Q: The target is phosphoglycolate phosphatase from Alphaproteobacteria: MKLAIFDVDGTLMDSQAMILASLNAAFTAEQLPVPSRPEMLGIVGLSLVKAMSVLRPDDEAQRHERLADAYKQAFWSYRANKSYLEIPFDGALDLLRRLQASNVLIGIATGKAQRGVRHIIDQFGLDGVFATIQTSDDAPSKPHPDMILQAMADCGTAREDTVMIGDAVFDIDMAHAAGVRAIAVSWGFQPLASLERAKPHAIVNSFNELEDTLAALWQERAA

The starting design is a 65-residue minibinder: MTPREREVLDGMEERIRELAAQGPSKAEAKELRRSMAREYKALEASPEAQARYIAIVKADMRAFY

Modelled complex:
Amino acid sequence: MKLAIFDVDGTLMDSQAMILASLNAAFTAEQLPVPSRPEMLGIVGLSLVKAMSVLRPDDEAQRHERLADAYKQAFWSYRANKSYLEIPFDGALDLLRRLQASNVLIGIATGKAQRGVRHIIDQFGLDGVFATIQTSDDAPSKPHPDMILQAMADCGTAREDTVMIGDAVFDIDMAHAAGVRAIAVSWGFQPLASLERAKPHAIVNSFNELEDTLAALWQERAA
Amino acid sequence: MTPREREVLDGMEERIRELAAQGPSKAEAKELRRSMAREYKALEASPEAQARYIAIVKADMRAFY
Repeated sequence: MKLAIFDVDGTLMDSQAMILASLNAAFTAEQLPVPSRPEMLGIVGLSLVKAMSVLRPDDEAQRHERLADAYKQAFWSYRANKSYLEIPFDGALDLLRRLQASNVLIGIATGKAQRGVRHIIDQFGLDGVFATIQTSDDAPSKPHPDMILQAMADCGTAREDTVMIGDAVFDIDMAHAAGVRAIAVSWGFQPLASLERAKPHAIVNSFNELEDTLAALWQERAA
Repeated sequence: MTPREREVLDGMEERIRELAAQGPSKAEAKELRRSMAREYKALEASPEAQARYIAIVKADMRAFY
């Protein structure tokens, strides 16, 4: 039985503009210099408090919590007033529906909180698509392997039958730590060179290529 | 599908219905899910039993998540 685990931001959902705006607002509210765009994109995939500790390594935990809270407030405000939208990448929903129609279980492993994932499921009609959902509320931050290990335990799947799909080094490193194969997607928030250095099993440039790569991997396992 | 596979999978569906009728906590729903996954792993299921288990997991997600 096969399990495909997906990251959300930068993999399934194009959320870059809202994430960058929310980080800008959070640092501005705390009267701190706004990080560079590469620094901000480089932490996407981590839990909020962990992300703030990476952006501000010399600050105390209380500052990281305040930054995380300010980020959440800005993010909520932008979503409520529709200044920014979270939209699926081209081909994402079609692939999810094709996998759902097959004997493949689909999971989520994301730095988003449960509420954020519920919102996306409701907005895009994805009820019943995911067999397991692992969020920042359910497991330690990436690259800790627990999101993958819990997803496997929920589904009863073996390591060799499980694949992690993501756009960040954190996804690839998490997969390695869990002993599962990783496929990196090139359309997300991290540069190709960073993904290559993390040594995923494959790097794909579209959801059609991802589908073909999954089929090939699982055919090799069956042989 | 063997009689044993059918019995195990029928039992999973019954437990989902029973738990859903009670209005369970998150912890109770999680424990049922992990129990079913352990039983499935022990089954070494045929392709037909695997397909049915996938449908059961999707029904569990719809009922409790």

How does it sit?

A: Its second and third helices face the target. On helix 2, R33 hydrogen-bonds to the backbone of target A131 and D154, R34 forms a salt bridge with D154, and K26 hydrogen-bonds to Q114. Binder Y40, Q50, Y53 and I54 gather around target M1, while V57 and M61 lie against A131. Binder K58 hydrogen-bonds to the backbone of target Q100. All structures and binding effects here come from computational prediction, not laboratory measurement.

Q: What affinity change is expected for K30R+Y53N?

A: A large predicted decrease, with no reliable placement on the target. In the template, the best design so far, Y53 rests on target M1 and hydrogen-bonds to the C155 backbone, while K30 only grazes Q150 and D154. Asparagine lacks tyrosine's reach and broad face, which may matter, but the substitutions are not separated.

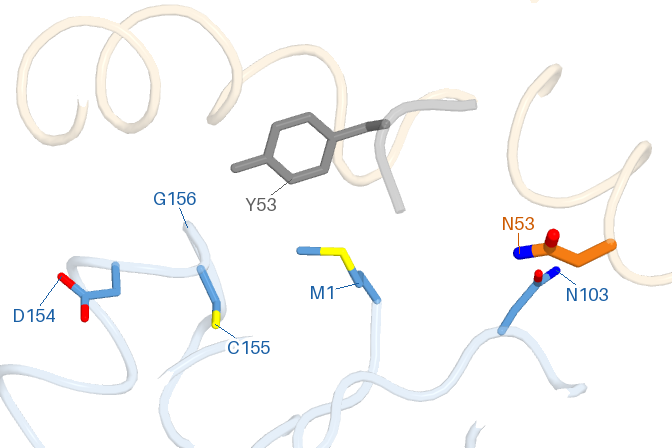
Y53N, overlaid on the earlier pose, near target M1 and C155, with the old side chain gray, the new one orange and target residues blue. Each close-up shows one of several predicted models, with close polar atoms joined by dashes; the discussion ignores those that don't recur across predictions.

Q: Were the binder to carry R34M+Q50R, how would it fare?

A: Likely worse than the template, and its position is uncertain. Methionine cannot keep R34's salt bridge to target D154, and arginine adds length and charge where Q50 meets target M1. Either could be responsible.

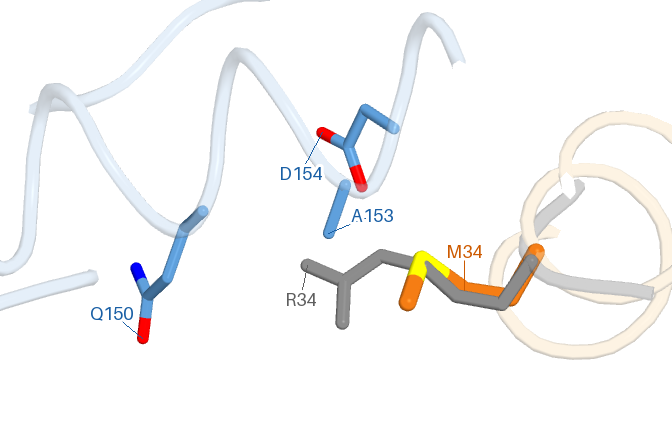
R34M beside target Q150, A153 and D154.

Q: What would you expect from R33H+A37I?

A: Weaker binding, probably, again without a dependable pose. Histidine is likely too short to bridge the target's A131 and D154 backbones as R33 does. Isoleucine adds bulk on helix 2, where A37 just brushes target A153 through G156.

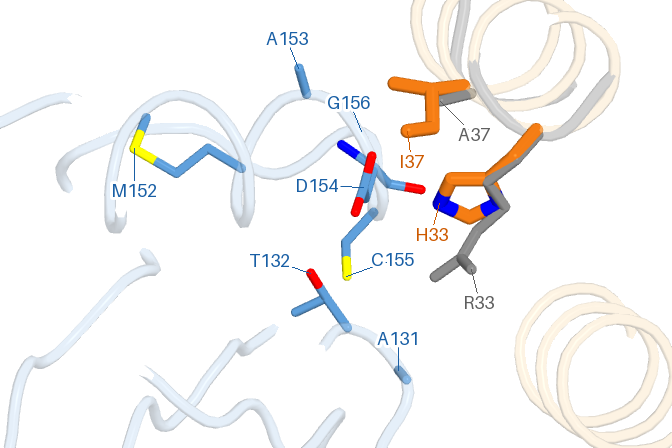
R33H+A37I, overlaid on the earlier pose, near target A131, D154 and G156.

Q: Which way does binding move with S25T?

A: Sharply upward in the prediction. This loop position just before helix 2 makes no lasting target contact as serine or threonine, so contacts do not explain the gain. Threonine might steady the start of the helix, but that is conjecture. S25T joins the template.

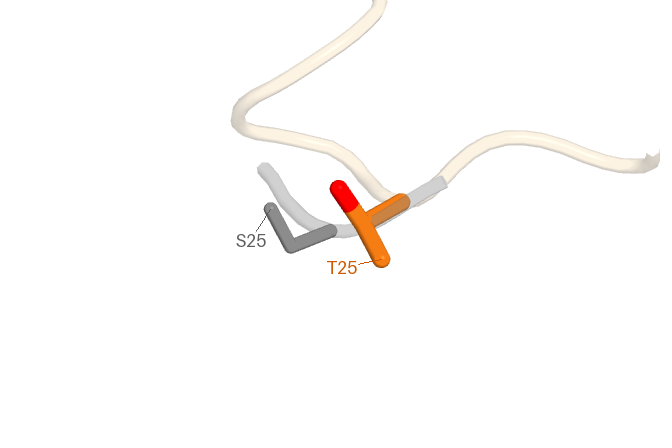
S25T, with no target residue close enough to draw.

Q: Briefly: R33L+R34S and binding?

A: The model says it is badly impaired, and cannot settle on a pose. Leucine cannot donate R33's hydrogen bonds, and serine cannot replace R34's salt bridge. Together they presumably strip helix 2 of its polar grip around target D154.

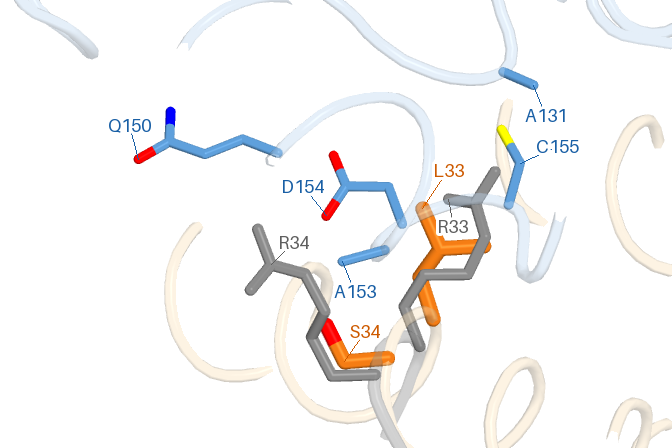
R33L+R34S near target A131, A153 and D154.

Q: Claim: A21E binds better than the template. Agree or disagree?

A: Disagree; it is predicted to be about equal. Neither side chain at this helix 1 position engages the target, which may be why the added charge is tolerated. A21 stays.

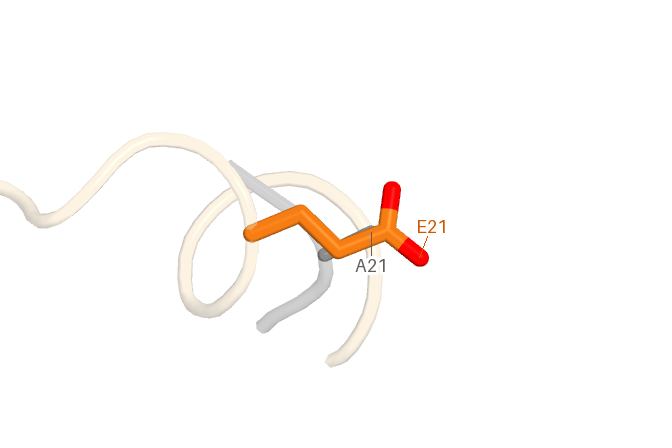
A21E, with no target residue within drawing range.

Q: How is affinity expected to change with R33K+M61F?

A: It is predicted to fall. K33 keeps the hydrogen bond to target A131 but loses the one to D154. On helix 3, M61 lies against target A131, whereas the more rigid F61 finds no stable contact. New packing by binder K58 on target L105, and binder Y65 on I121 and I133, evidently does not compensate.

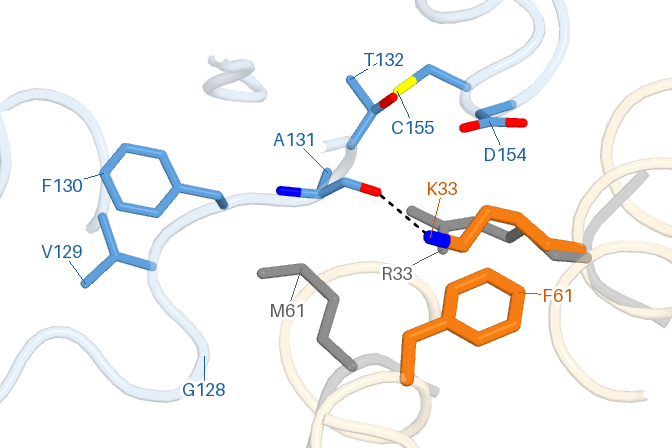
R33K+M61F near target F130, A131 and D154.

Q: How would a binder with A37I alone compare?

A: Likely much worse than the template. I37 gains contact with target G156, but R33 loses its hydrogen bond to D154, and R34 stops packing against A153 and D154. The branched side chain seems to wedge helix 2 away from that patch.

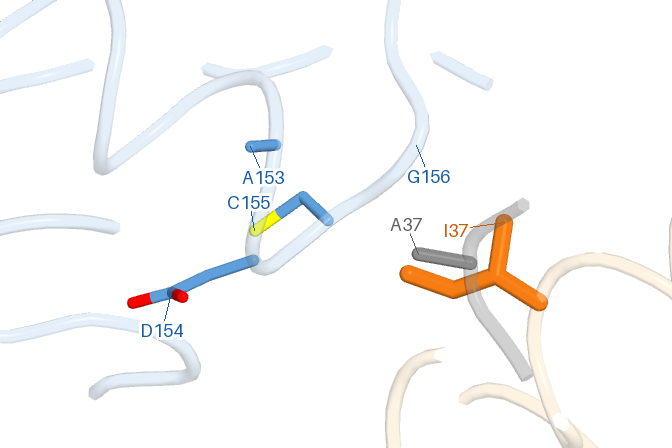
A37I facing target A153, D154, C155 and G156.

Q: What should A37L+K58Y do?

A: Expect much stronger binding, probably. Where K58 hydrogen-bonds to the target's Q100 backbone, Y58 lays its ring against Q100, V129, F130 and A131 and hydrogen-bonds to the backbone of V104 and I106. Binder R62 also reaches target G128. L37 meets target C155 and G156, although R34 loses its packing and salt bridge. Tyrosine looks the likelier source of the gain, but this trial cannot prove it. Both substitutions enter the template.

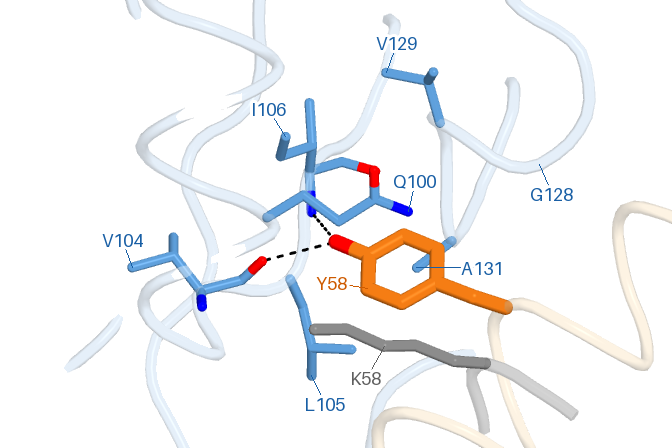
K58Y among target Q100, V104, I106, V129 and A131.

Q: In which direction does K26F+Y58N move binding?

A: Steeply downward, by prediction, with no trustworthy pose. K26 only skims target Q114 in this template, whereas Y58 is extensively engaged. Asparagine is probably too small to fill the ring's place, though F26 may contribute.

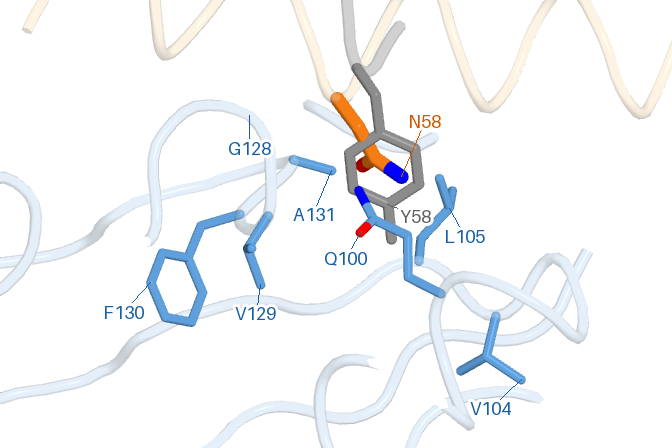
Y58N near target Q100, V104, V129 and F130.

Q: In short, K26H+K41L and binding?

A: Heavily impaired in the model. On helix 2, K41 lies against target G156 and hydrogen-bonds to its backbone; leucine has no side-chain donor and loses touch. H26 likewise gives up K26's faint contact with target Q114. Their shares of the loss are unknown.

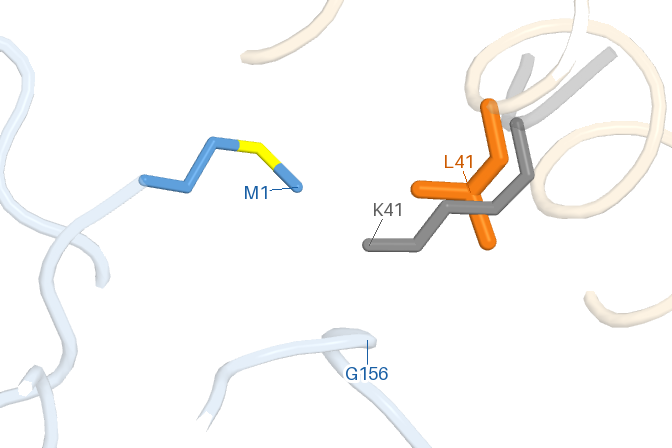
K41L near target M1 and G156.

Q: Claim: A51F+Y53L improves on the template. Do you agree?

A: No; it is predicted to bind far worse, and its placement is unresolved. Phenylalanine may crowd the spot where A51 grazes target N103, while leucine removes the aromatic ring that Y53 sets against target M1.

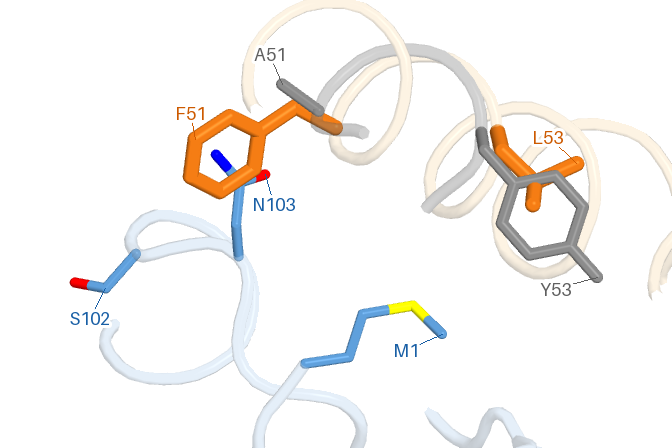
A51F+Y53L, overlaid on the earlier pose, near target M1, S102 and N103.

Q: What is the expected affinity change for R33K alone?

A: A large computed decrease. K33 still hydrogen-bonds to the target's A131 backbone and packs against D154, but the hydrogen bond to D154 disappears. Binder Y58 picks up target L105, without rescuing the result. Since the charge is unchanged, arginine's longer reach and forked, multi-donor tip seem to be what counts.

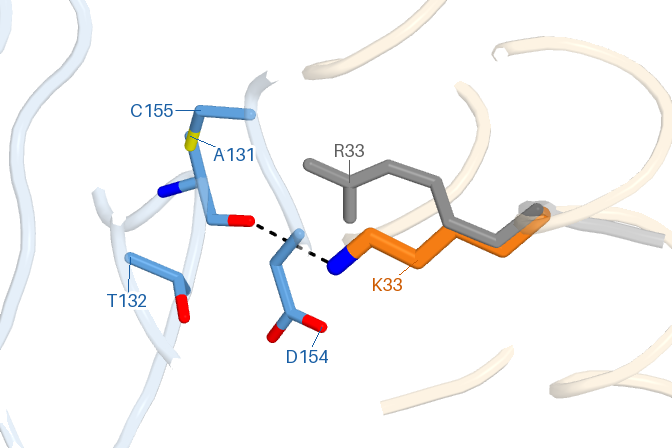
R33K between target A131 and D154.

Q: Were the binder to carry I54N+R62A, how would it do?

A: Likely far worse than the template. I54, on helix 3, nestles against target M1, N103 and L105. N54 keeps L105 and hydrogen-bonds to the N103 backbone, but loses M1, as does binder Q50. A62 scarcely reaches target G128, which R62 leans on. Binder Y58 and M61 gain contact with target G128 and T132, respectively. Lost hydrophobic packing at M1 is a plausible cause, though R62A may share the blame.

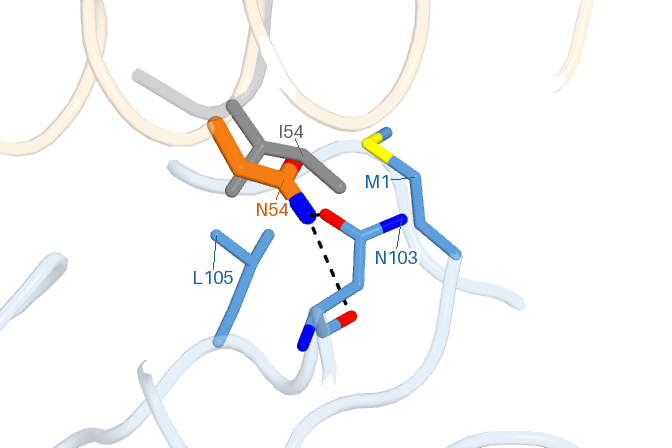
I54N beside target M1, N103 and L105.

Q: What would you expect from R4E+L37A?

A: Stronger binding, probably. Position 4, on helix 1, stays clear of the target either way. Restoring alanine gives up leucine's packing on target C155 and G156, but R34 regains A153 and D154, salt bridge included. That appears to outweigh losing Y58's hydrogen bond to target V104 and R62's contact with G128, although an indirect effect of R4E cannot be excluded. Both are kept, so the template now carries R4E+S25T+K58Y.

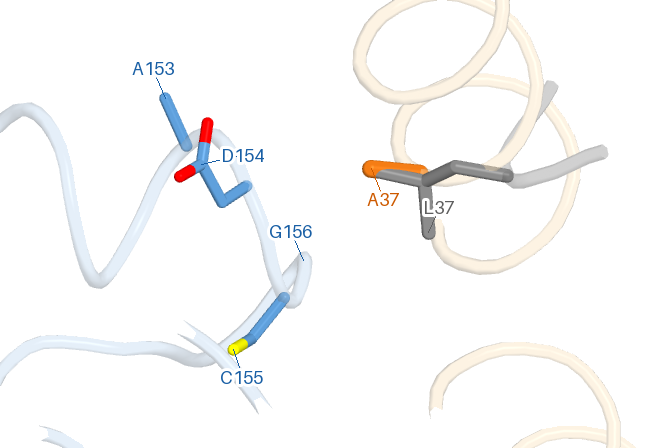
L37A facing target A153, D154, C155 and G156.

Q: Which way does binding shift with K41Q?

A: No real shift is predicted. Glutamine rests on target G156 as lysine does in this template, suggesting that a long polar side chain serves here without a positive charge. K41 stays.

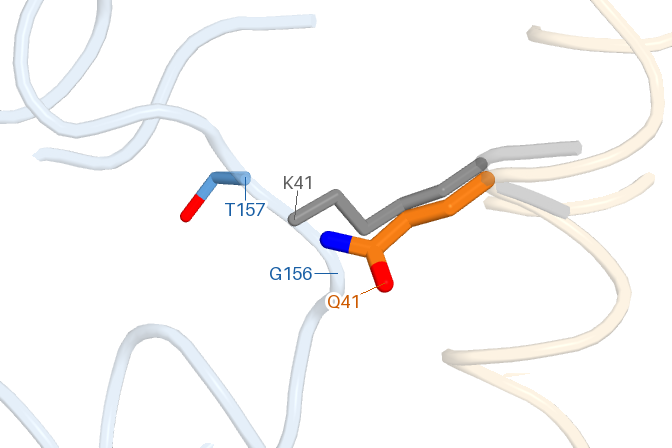
K41Q beside target G156 and T157.

Q: Briefly: Y58E+Y65H and binding?

A: Severely impaired, according to the prediction, with no convincing pose. Y58 here packs against target Q100, L105 and G128 through A131, and hydrogen-bonds to the I106 and V129 backbones. Glutamate would put a negative charge in that snug site without replacing the ring. Histidine may also weaken the contact between the binder's terminal Y65 and target I133.

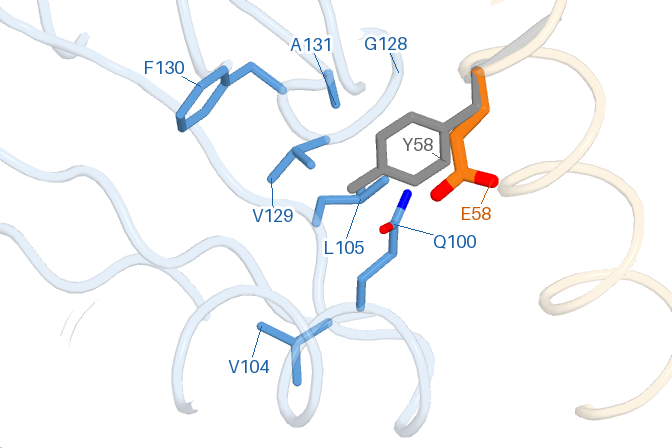
Y58E, overlaid on the earlier pose, near target Q100, L105, V129 and F130.

Q: Claim: Q50E+A51R is a better binder than the template. Agree or disagree?

A: Disagree; its modelled binding is far worse, and no pose is well supported. Glutamate brings charge against the target's M1, where Q50 packs, and arginine needs much more room than A51 beside target N103. Either might unsettle helix 3.

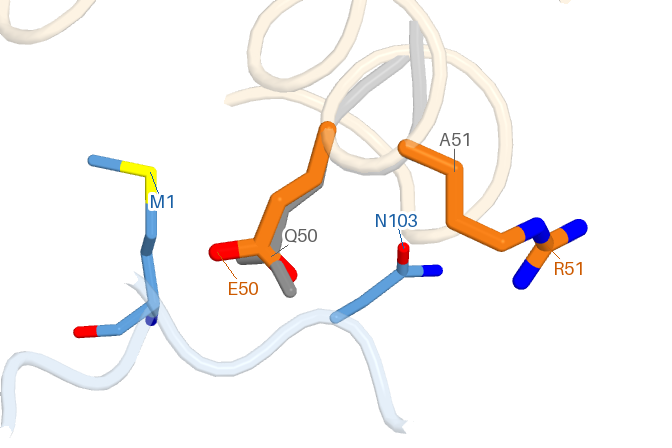
Q50E+A51R, overlaid on the earlier pose, near target M1 and N103.

Q: Which design comes out best overall?

A: The one carrying R4E+S25T+K58Y, which has a confidently modelled interface and is predicted to bind far better than the start: MTPEEREVLDGMEERIRELAAQGPTKAEAKELRRSMAREYKALEASPEAQARYIAIVYADMRAFY

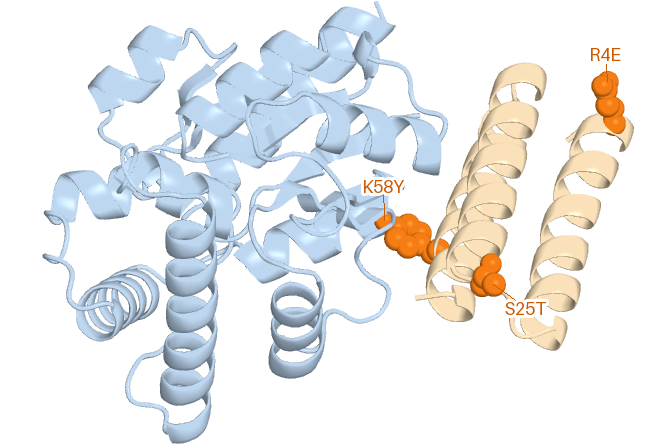
The final complex, with the target pale blue, the binder pale orange and side chains that differ from the start as orange spheres.

Q: What does this target want from a binder?

A: On helix 2, the predictions favor arginine at 33 to bridge the target's A131 and D154 backbones, arginine at 34 to pair with D154, and a small alanine at 37 that lets both stay close. Position 41 accepts lysine or glutamine against target G156.

On helix 3, they favor tyrosine at 58, combining broad packing with backbone hydrogen bonds. They also favor keeping Q50, Y53 and I54 around target M1, and flexible M61 against F130, A131 and I133, though the evidence for these positions comes from paired substitutions. Away from the interface, threonine at 25 is favored for reasons the contacts do not reveal.

The clearest things to avoid are lysine at 33 and isoleucine at 37. More tentatively, the predictions disfavor leucine at 37 or 41, bulk at 51, charge at 50, and loss of the rings at 53 and 58. A new contact seems to be of little value if it displaces the arginines around target D154.